User: How can a small helical binder grip a sheet where exposed aromatic rings lie beside polar loops? The target is bacterial large ribosomal subunit protein uL18.

Target: MSKSKNAKRLTRKPRIRKKVSGTEARPRLVVFRSNQHLYAQLVDDVNGVTLASSSTQVLAKEGESLKANKESAAKVGKDIAAKALENKIETVVFDRNGYIYHGKIKSLADGAREGGLKF

Starting 70-residue minibinder: SYREDMLRALDTLERMLARQGVRDPHVQLFLRFVHRDYGASNPEATRLFERAQAGDQAAAEEFVRVMRAQ

In silico complex, binder last:
Amino acid sequence: MSKSKNAKRLTRKPRIRKKVSGTEARPRLVVFRSNQHLYAQLVDDVNGVTLASSSTQVLAKEGESLKANKESAAKVGKDIAAKALENKIETVVFDRNGYIYHGKIKSLADGAREGGLKF
Amino acid sequence: SYREDMLRALDTLERMLARQGVRDPHVQLFLRFVHRDYGASNPEATRLFERAQAGDQAAAEEFVRVMRAQ
């Protein structure tokens, strides 16, 4: 089996920037996107666990599909904020996960702030 | 790129599987996200995904390997 480029890439440290790291009290709000969906999670990097998660898939009504756009991104943001507050989490560190901070990513962050998260 | 995004997601899924296990609800949600958007057209990945949804940790780990190889 070739462990060439993919294996080397998987063992390399992330691109050098200020590392975003979350704790239980101030978890990392990280986003993932694909062509059709958005996913967000709150991560405690100290313990290596996910504290809450949401996605356009979770928010889809029965029989309905939510596409990844600015409107649904804001809804994912509001949902992850509600889940955070249920767990007594009021502050987070936002991790744009290498995406540019505008469009859907910004809309998700704005929704999380509207939902009560501070960052 | 699409493949870079997929590989980042797979790295995250692998860590979640190791630390929280396939039966964790957050892991299940992320597993569905990864399969829906990167693996739905891959029959082998889909069979493994279905077993992983049922709580089969080994199938979930193999799903990650198959997805990386595609």
């Amino acid at each position: 089996m070739s462990k060439s480029k993919n294996a080397k890439r998987l063992t390399r440290k992330p691109r050098i920037r200020k590392k975003v790291s979350g704790t239980e009290a101030r978890p990392r709000l990280v986003v993932f996107r694909s062509n059709q969906h958005l996913y967000a999670q709150l991560v405690d990097d100290v313990n290596g666990v996910t504290l809450a998660s949401s996605s356009t898939q979770v928010l889809a009504k029965e029989g309905e599909s939510l596409k990844a756009n600015k409107e649904s991104a804001a809804k994912v943001g509001k949902d992850i904020a509600a889940k955070a507050l249920e767990n007594k989490i009021e502050t987070v560190v936002f991790d744009r996960n290498g995406y540019i901070y505008h469009g859907k990513i910004k809309s998700l962050a704005d929704g999380a702030r509207e939902g009560g998260l501070k960052f | 790129s699409y493949r870079e995004d997929m590989l980042r997601a797979l790295d995250t899924l692998e860590r979640m599987l190791a630390r929280q296990g396939v039966r964790d609800p957050h892991v299940q949600l992320f597993l569905r996200f990864v399969h829906r958007d990167y693996g739905a057209s891959n029959p082998e990945a889909t069979r493994l995904f279905e077993r992983a949804q049922a709580g089969d940790q080994a199938a979930a780990e193999e799903f990650v390997r198959v997805m990386r190889a595609q």

Expert: It has to cover greasy surface while finding hydrogen-bond partners for polar groups that lose their water. All structures and binding effects here are computed, not measured. Each variant is compared with the baseline, the best design so far.

User: Is the Y2R variant predicted to bind more strongly?

Expert: No, its predicted binding is comparable. Tyrosine and arginine at this helix 1 position both merely graze target N35, so the baseline stays.

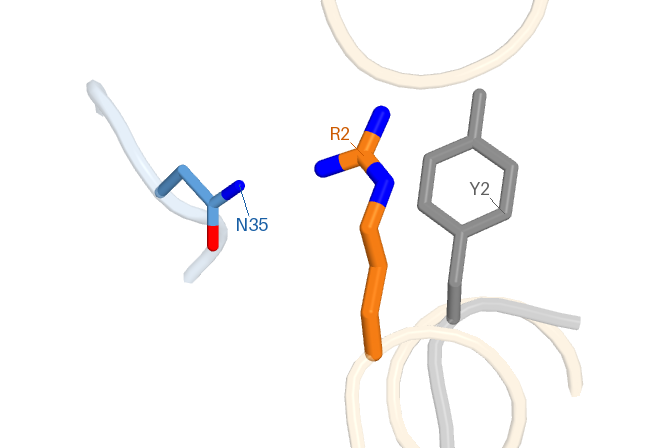
Binder edit Y2R beside target N35, with the old side chain gray, the new one orange and the target blue. In every panel, a dashed line is a polar contact in that particular model; the text goes by what most predictions agree on, which may be fewer bonds.

User: Tag R19A+F33M as better, worse or a tie.

Expert: Far worse, as modelled. In the baseline, binder R19 in helix 1 rests against target G48, and binder F33 in helix 2 nestles among target F32, R33, H37 and Y39. The variant has no reliable placement, and neither edit can be blamed alone.

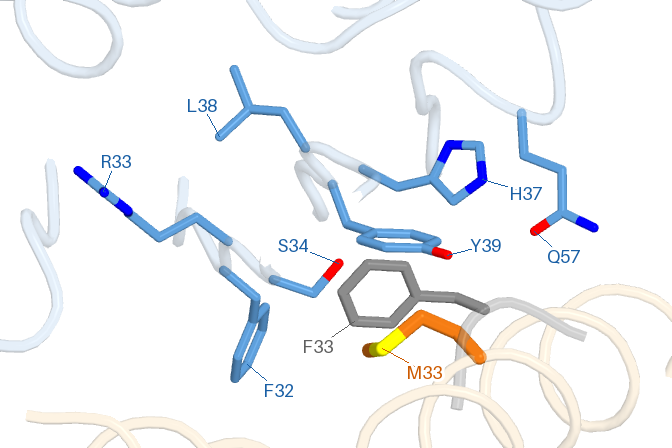
Binder edit F33M near target F32, R33, H37 and Y39.

User: Which direction does affinity move with D5S?

Expert: Sharply downward, in the prediction. Binder D5 in helix 1 only brushes target R33 and Y99, yet serine leaves the docking uncertain. The lost negative charge may matter, but such faint contacts don't explain the drop.

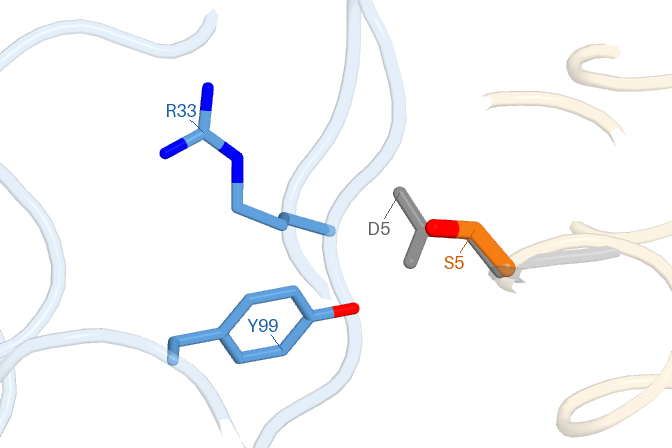
Binder edit D5S, overlaid on the baseline pose, with target R33 and Y99.

User: Rate F30M as positive, negative or null for affinity.

Expert: Null is the expectation. Methionine in helix 2 lies against target F32 and Y39 as phenylalanine does, suggesting that a long, flexible hydrophobic chain can stand in for the ring. The baseline keeps F30.

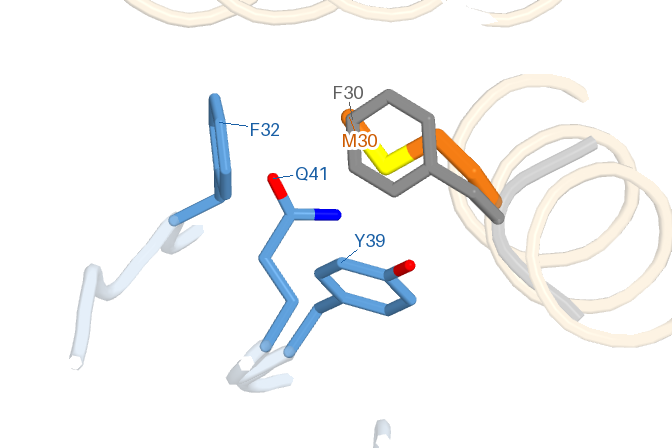
Binder edit F30M with target F32, Y39 and Q41.

User: L29A+R36Q: good idea or bad idea for binding?

Expert: Good idea; predicted affinity rises. In helix 2, binder L29 contacts target Y39, S53, S54 and V58, whereas alanine just skims Y39. Binder R36 hydrogen-bonds to target H37 and leans on Q57, while glutamine hydrogen-bonds to both. The added bond may help, but the two effects can't be separated. Both edits enter the baseline.

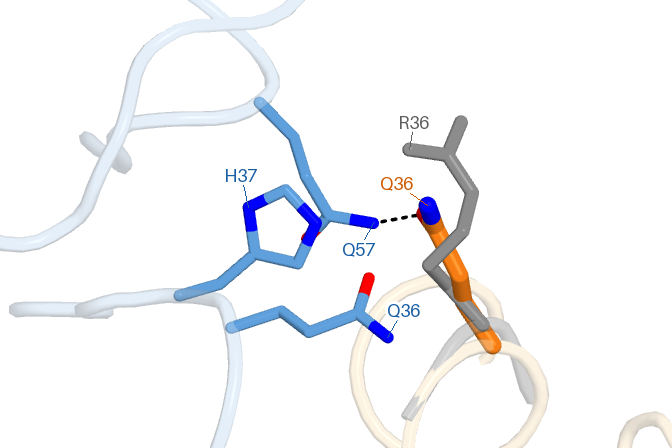
Binder edit R36Q with target Q36, H37 and Q57.

User: Would you expect E14G+F33I to help the binder engage?

Expert: No, it is expected to hinder engagement greatly. Isoleucine keeps target Y39 and Q57 but loses the ring's contacts with F32, S34 and H37. Binder position 14 has no lasting contact either way, though glycine could loosen helix 1, so both edits may contribute.

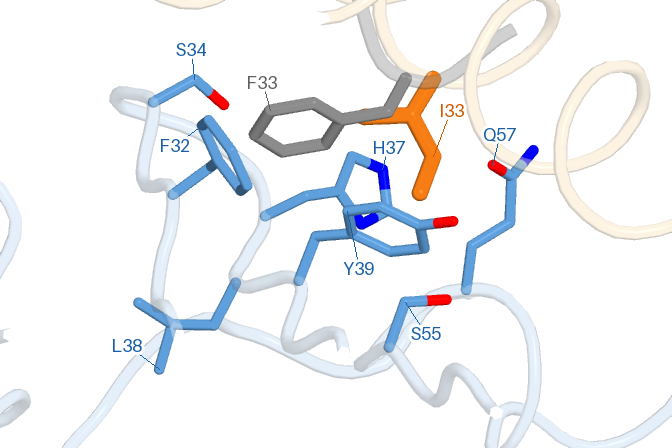
Binder edit F33I with target F32, S34, H37, Y39 and Q57.

User: Is the F30L variant predicted to bind more strongly?

Expert: No, it is predicted to bind more weakly. Leucine still meets target Y39 but no longer F32. New contacts elsewhere, including binder A9 against target F32, apparently don't replace a side chain spanning both rings.

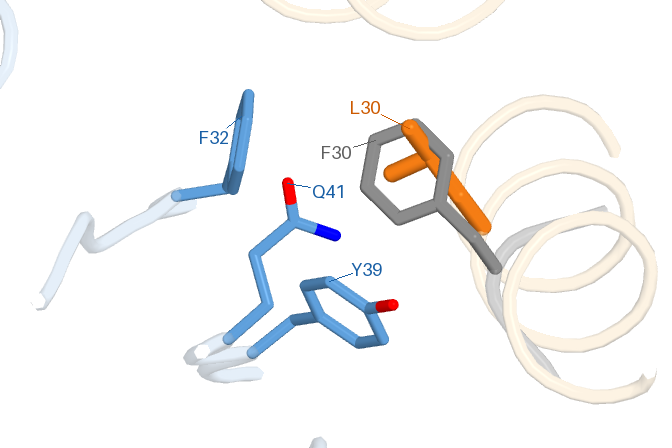
Binder edit F30L with target F32, Y39 and Q41.

User: Is H26L better, worse or a tie?

Expert: Much worse, by prediction. Binder H26 in helix 2 sits against target T50 and A52 and hydrogen-bonds to S53. With leucine, no dependable pose emerges, perhaps because this strand needs a polar partner as well as cover.

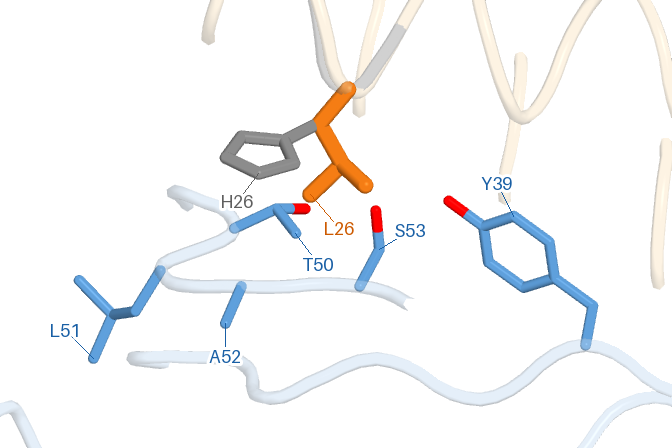
Binder edit H26L, overlaid on the baseline pose, with target T50, A52 and S53.

User: Where does affinity go with D37N?

Expert: Steeply downward, as computed. This helix 2 position keeps its hydrogen bond to target S34 but loses contact with H37. Other contacts vanish too, including the salt bridge from binder D5 to target R33. Since the two side chains are similar in size, the carboxylate probably matters.

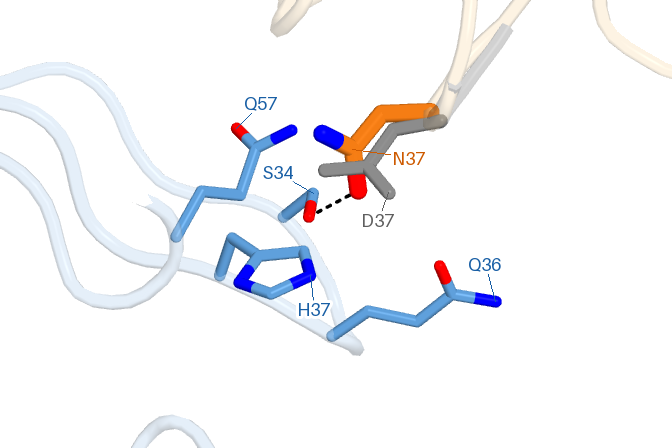
Binder edit D37N with target S34, Q36 and H37.

User: Is Q36E in the binder positive, negative or null for affinity?

Expert: Positive, the prediction says. Glutamate preserves the hydrogen bonds to target H37 and Q57, and neighbouring binder D37 gains contact with target Q36. A charged acceptor may strengthen those bonds and suit this generally basic target. The edit joins the baseline.

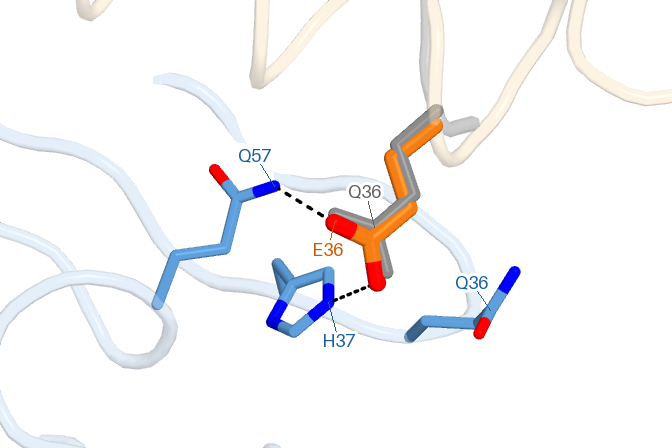
Binder edit Q36E with target Q36, H37 and Q57.

User: R8K+F33R: good or bad for binding?

Expert: Bad; modelled binding falls a long way. Binder R8 in helix 1 hydrogen-bonds to the backbone of target N97, and binder F33 touches target F32, S34, H37 and Y39. The variant finds no convincing pose. Burying a charge at that aromatic patch is plausibly costly, though the shorter lysine could also hurt.

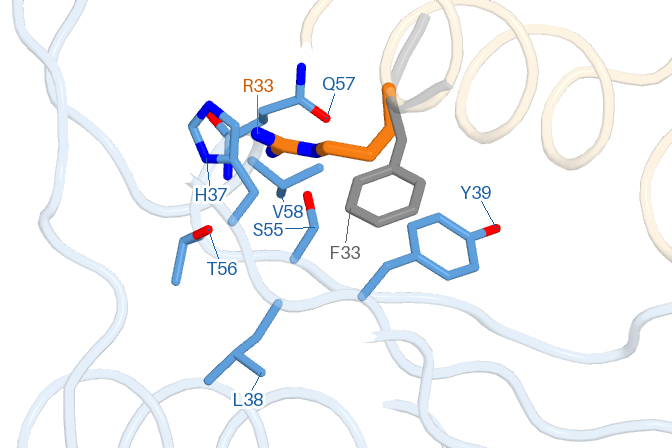
Binder edit F33R, overlaid on the baseline pose, with target H37, Y39 and Q57.

User: Would you expect Y2R to help on the current baseline?

Expert: Yes, it is expected to help, and it is carried forward. Both side chains now rest against target N35, while binder D37 trades contact with target H37 for a hydrogen bond to the backbone of target Q36. The same edit ties on the starting design, so context seems to matter, although its own contacts don't explain the gain.

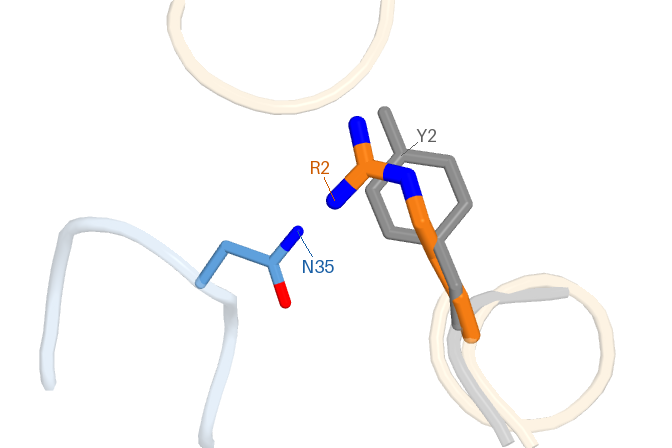
Binder edit Y2R with target N35.

User: Is F30W predicted to bind more strongly?

Expert: No, predicted binding is far weaker. Tryptophan retains target F32 and Y39 and adds Q41. Contacts form elsewhere too, but binder R8, Q20 and H26 lose their hydrogen bonds to target N97, T50 and S53, respectively. The bulkier ring may push the binder out of register.

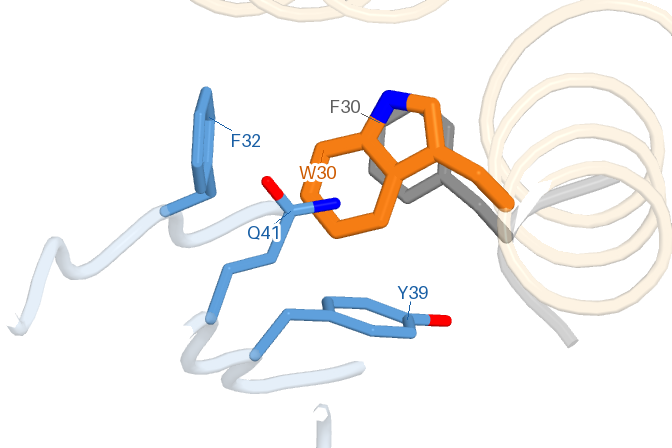
Binder edit F30W with target F32, Y39 and Q41.

User: Tag E36S as better, worse or a tie.

Expert: Worse, as modelled. Serine keeps the hydrogen bond to target H37 but not the one to Q57. It is probably too short to bridge them, and it also gives up the charge.

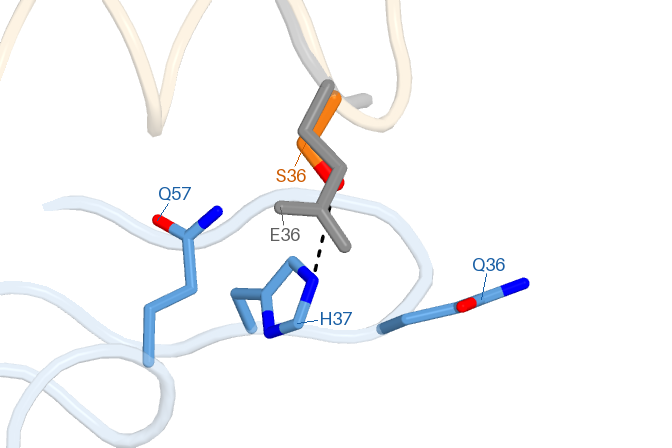
Binder edit E36S with target Q36, H37 and Q57.

User: Which way does affinity move with D37Y?

Expert: Far downward, by prediction. Aspartate hydrogen-bonds to target S34 and to both the side chain and backbone of target Q36. With tyrosine, the binder cannot be placed reliably. A large neutral ring presumably can't reproduce that compact polar network.

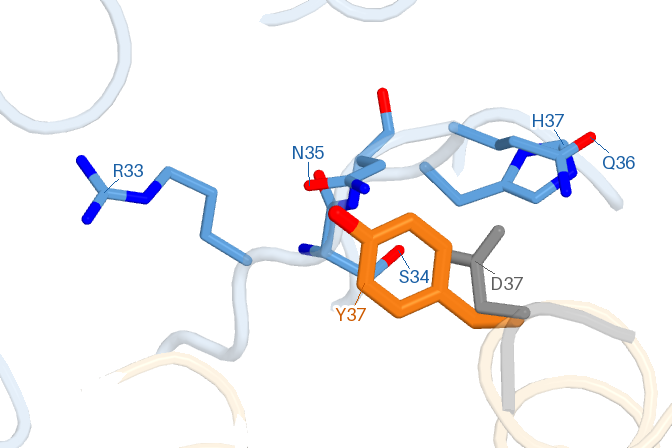
Binder edit D37Y, overlaid on the baseline pose, with target S34, Q36 and H37.

User: Rate F30V+R32L as positive, negative or null.

Expert: Strongly negative for computed affinity. Valine still touches target F32 and Y39, and binder position 32 in helix 2 only grazes target Q57 before and after. The contacts don't explain the loss. Valine's smaller size and poor helix propensity may contribute, but neither edit is isolated.

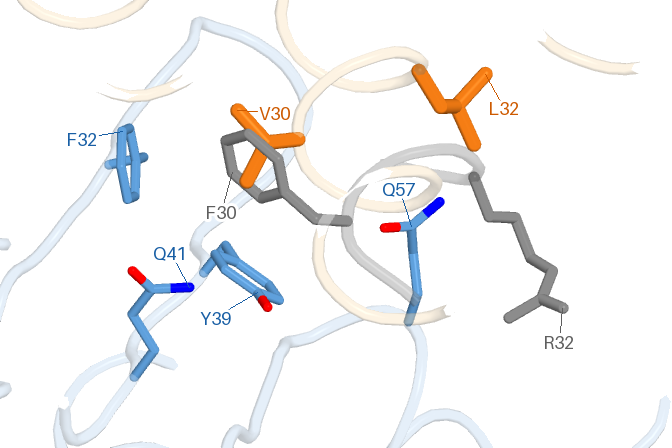
Binder edits F30V+R32L with target F32, Y39, Q41 and Q57.

User: Would you expect F33L to help engagement?

Expert: No, it is predicted to hinder it badly. Leucine holds target H37 and Y39 but loses F32 and S34, and the binder backbone here no longer hydrogen-bonds to target Q57. This single edit suggests that the ring's shape matters beyond its hydrophobicity.

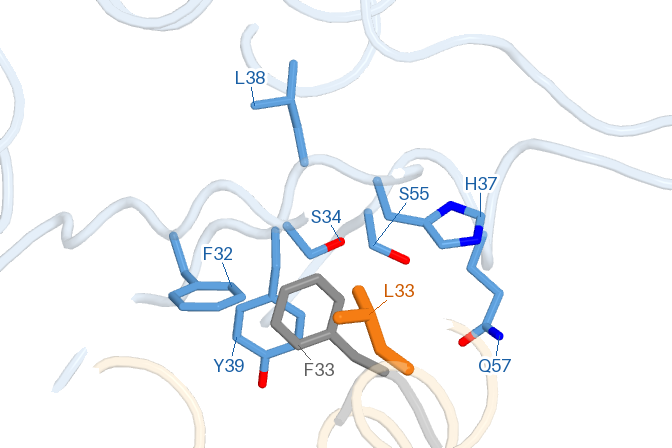
Binder edit F33L with target F32, S34, H37, Y39 and Q57.

User: Which design comes out best?

Expert: The one carrying Y2R+L29A+R36E relative to the start. It is predicted to bind far better than the starting design, with a confidently modelled interface.

Final sequence: SRREDMLRALDTLERMLARQGVRDPHVQAFLRFVHEDYGASNPEATRLFERAQAGDQAAAEEFVRVMRAQ

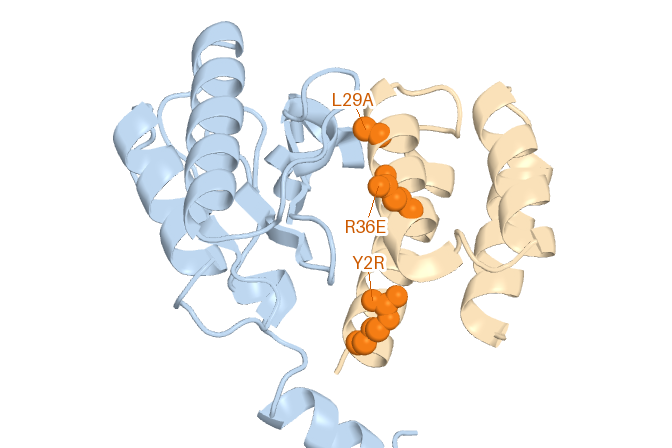
The final complex, with the target pale blue, the binder pale orange and side chains changed from the start as orange spheres.

User: What does this target want from a binder?

Expert: The predictions favor an aromatic centre on binder helix 2, where F30 and F33 cover target F32 and Y39. Binder position 33 does best with phenylalanine, while position 30 also accepts methionine.

Polar anchors flank that centre. Binder H26 bonds to target S53, binder E36 bridges target H37 and Q57, and binder D37 holds the target loop at S34 and Q36. At both acidic positions, the carboxylate outperforms its matching amide. Binder position 29 can be small, at least alongside the edit at 36. On helix 1, the predictions favor keeping D5 and, with A29 and E36 present, arginine at position 2.

They argue against leucine or tryptophan at binder position 30, removing the ring at 33, shortening 36 to serine, or swapping the polar anchors at 26 and 37 for greasier side chains.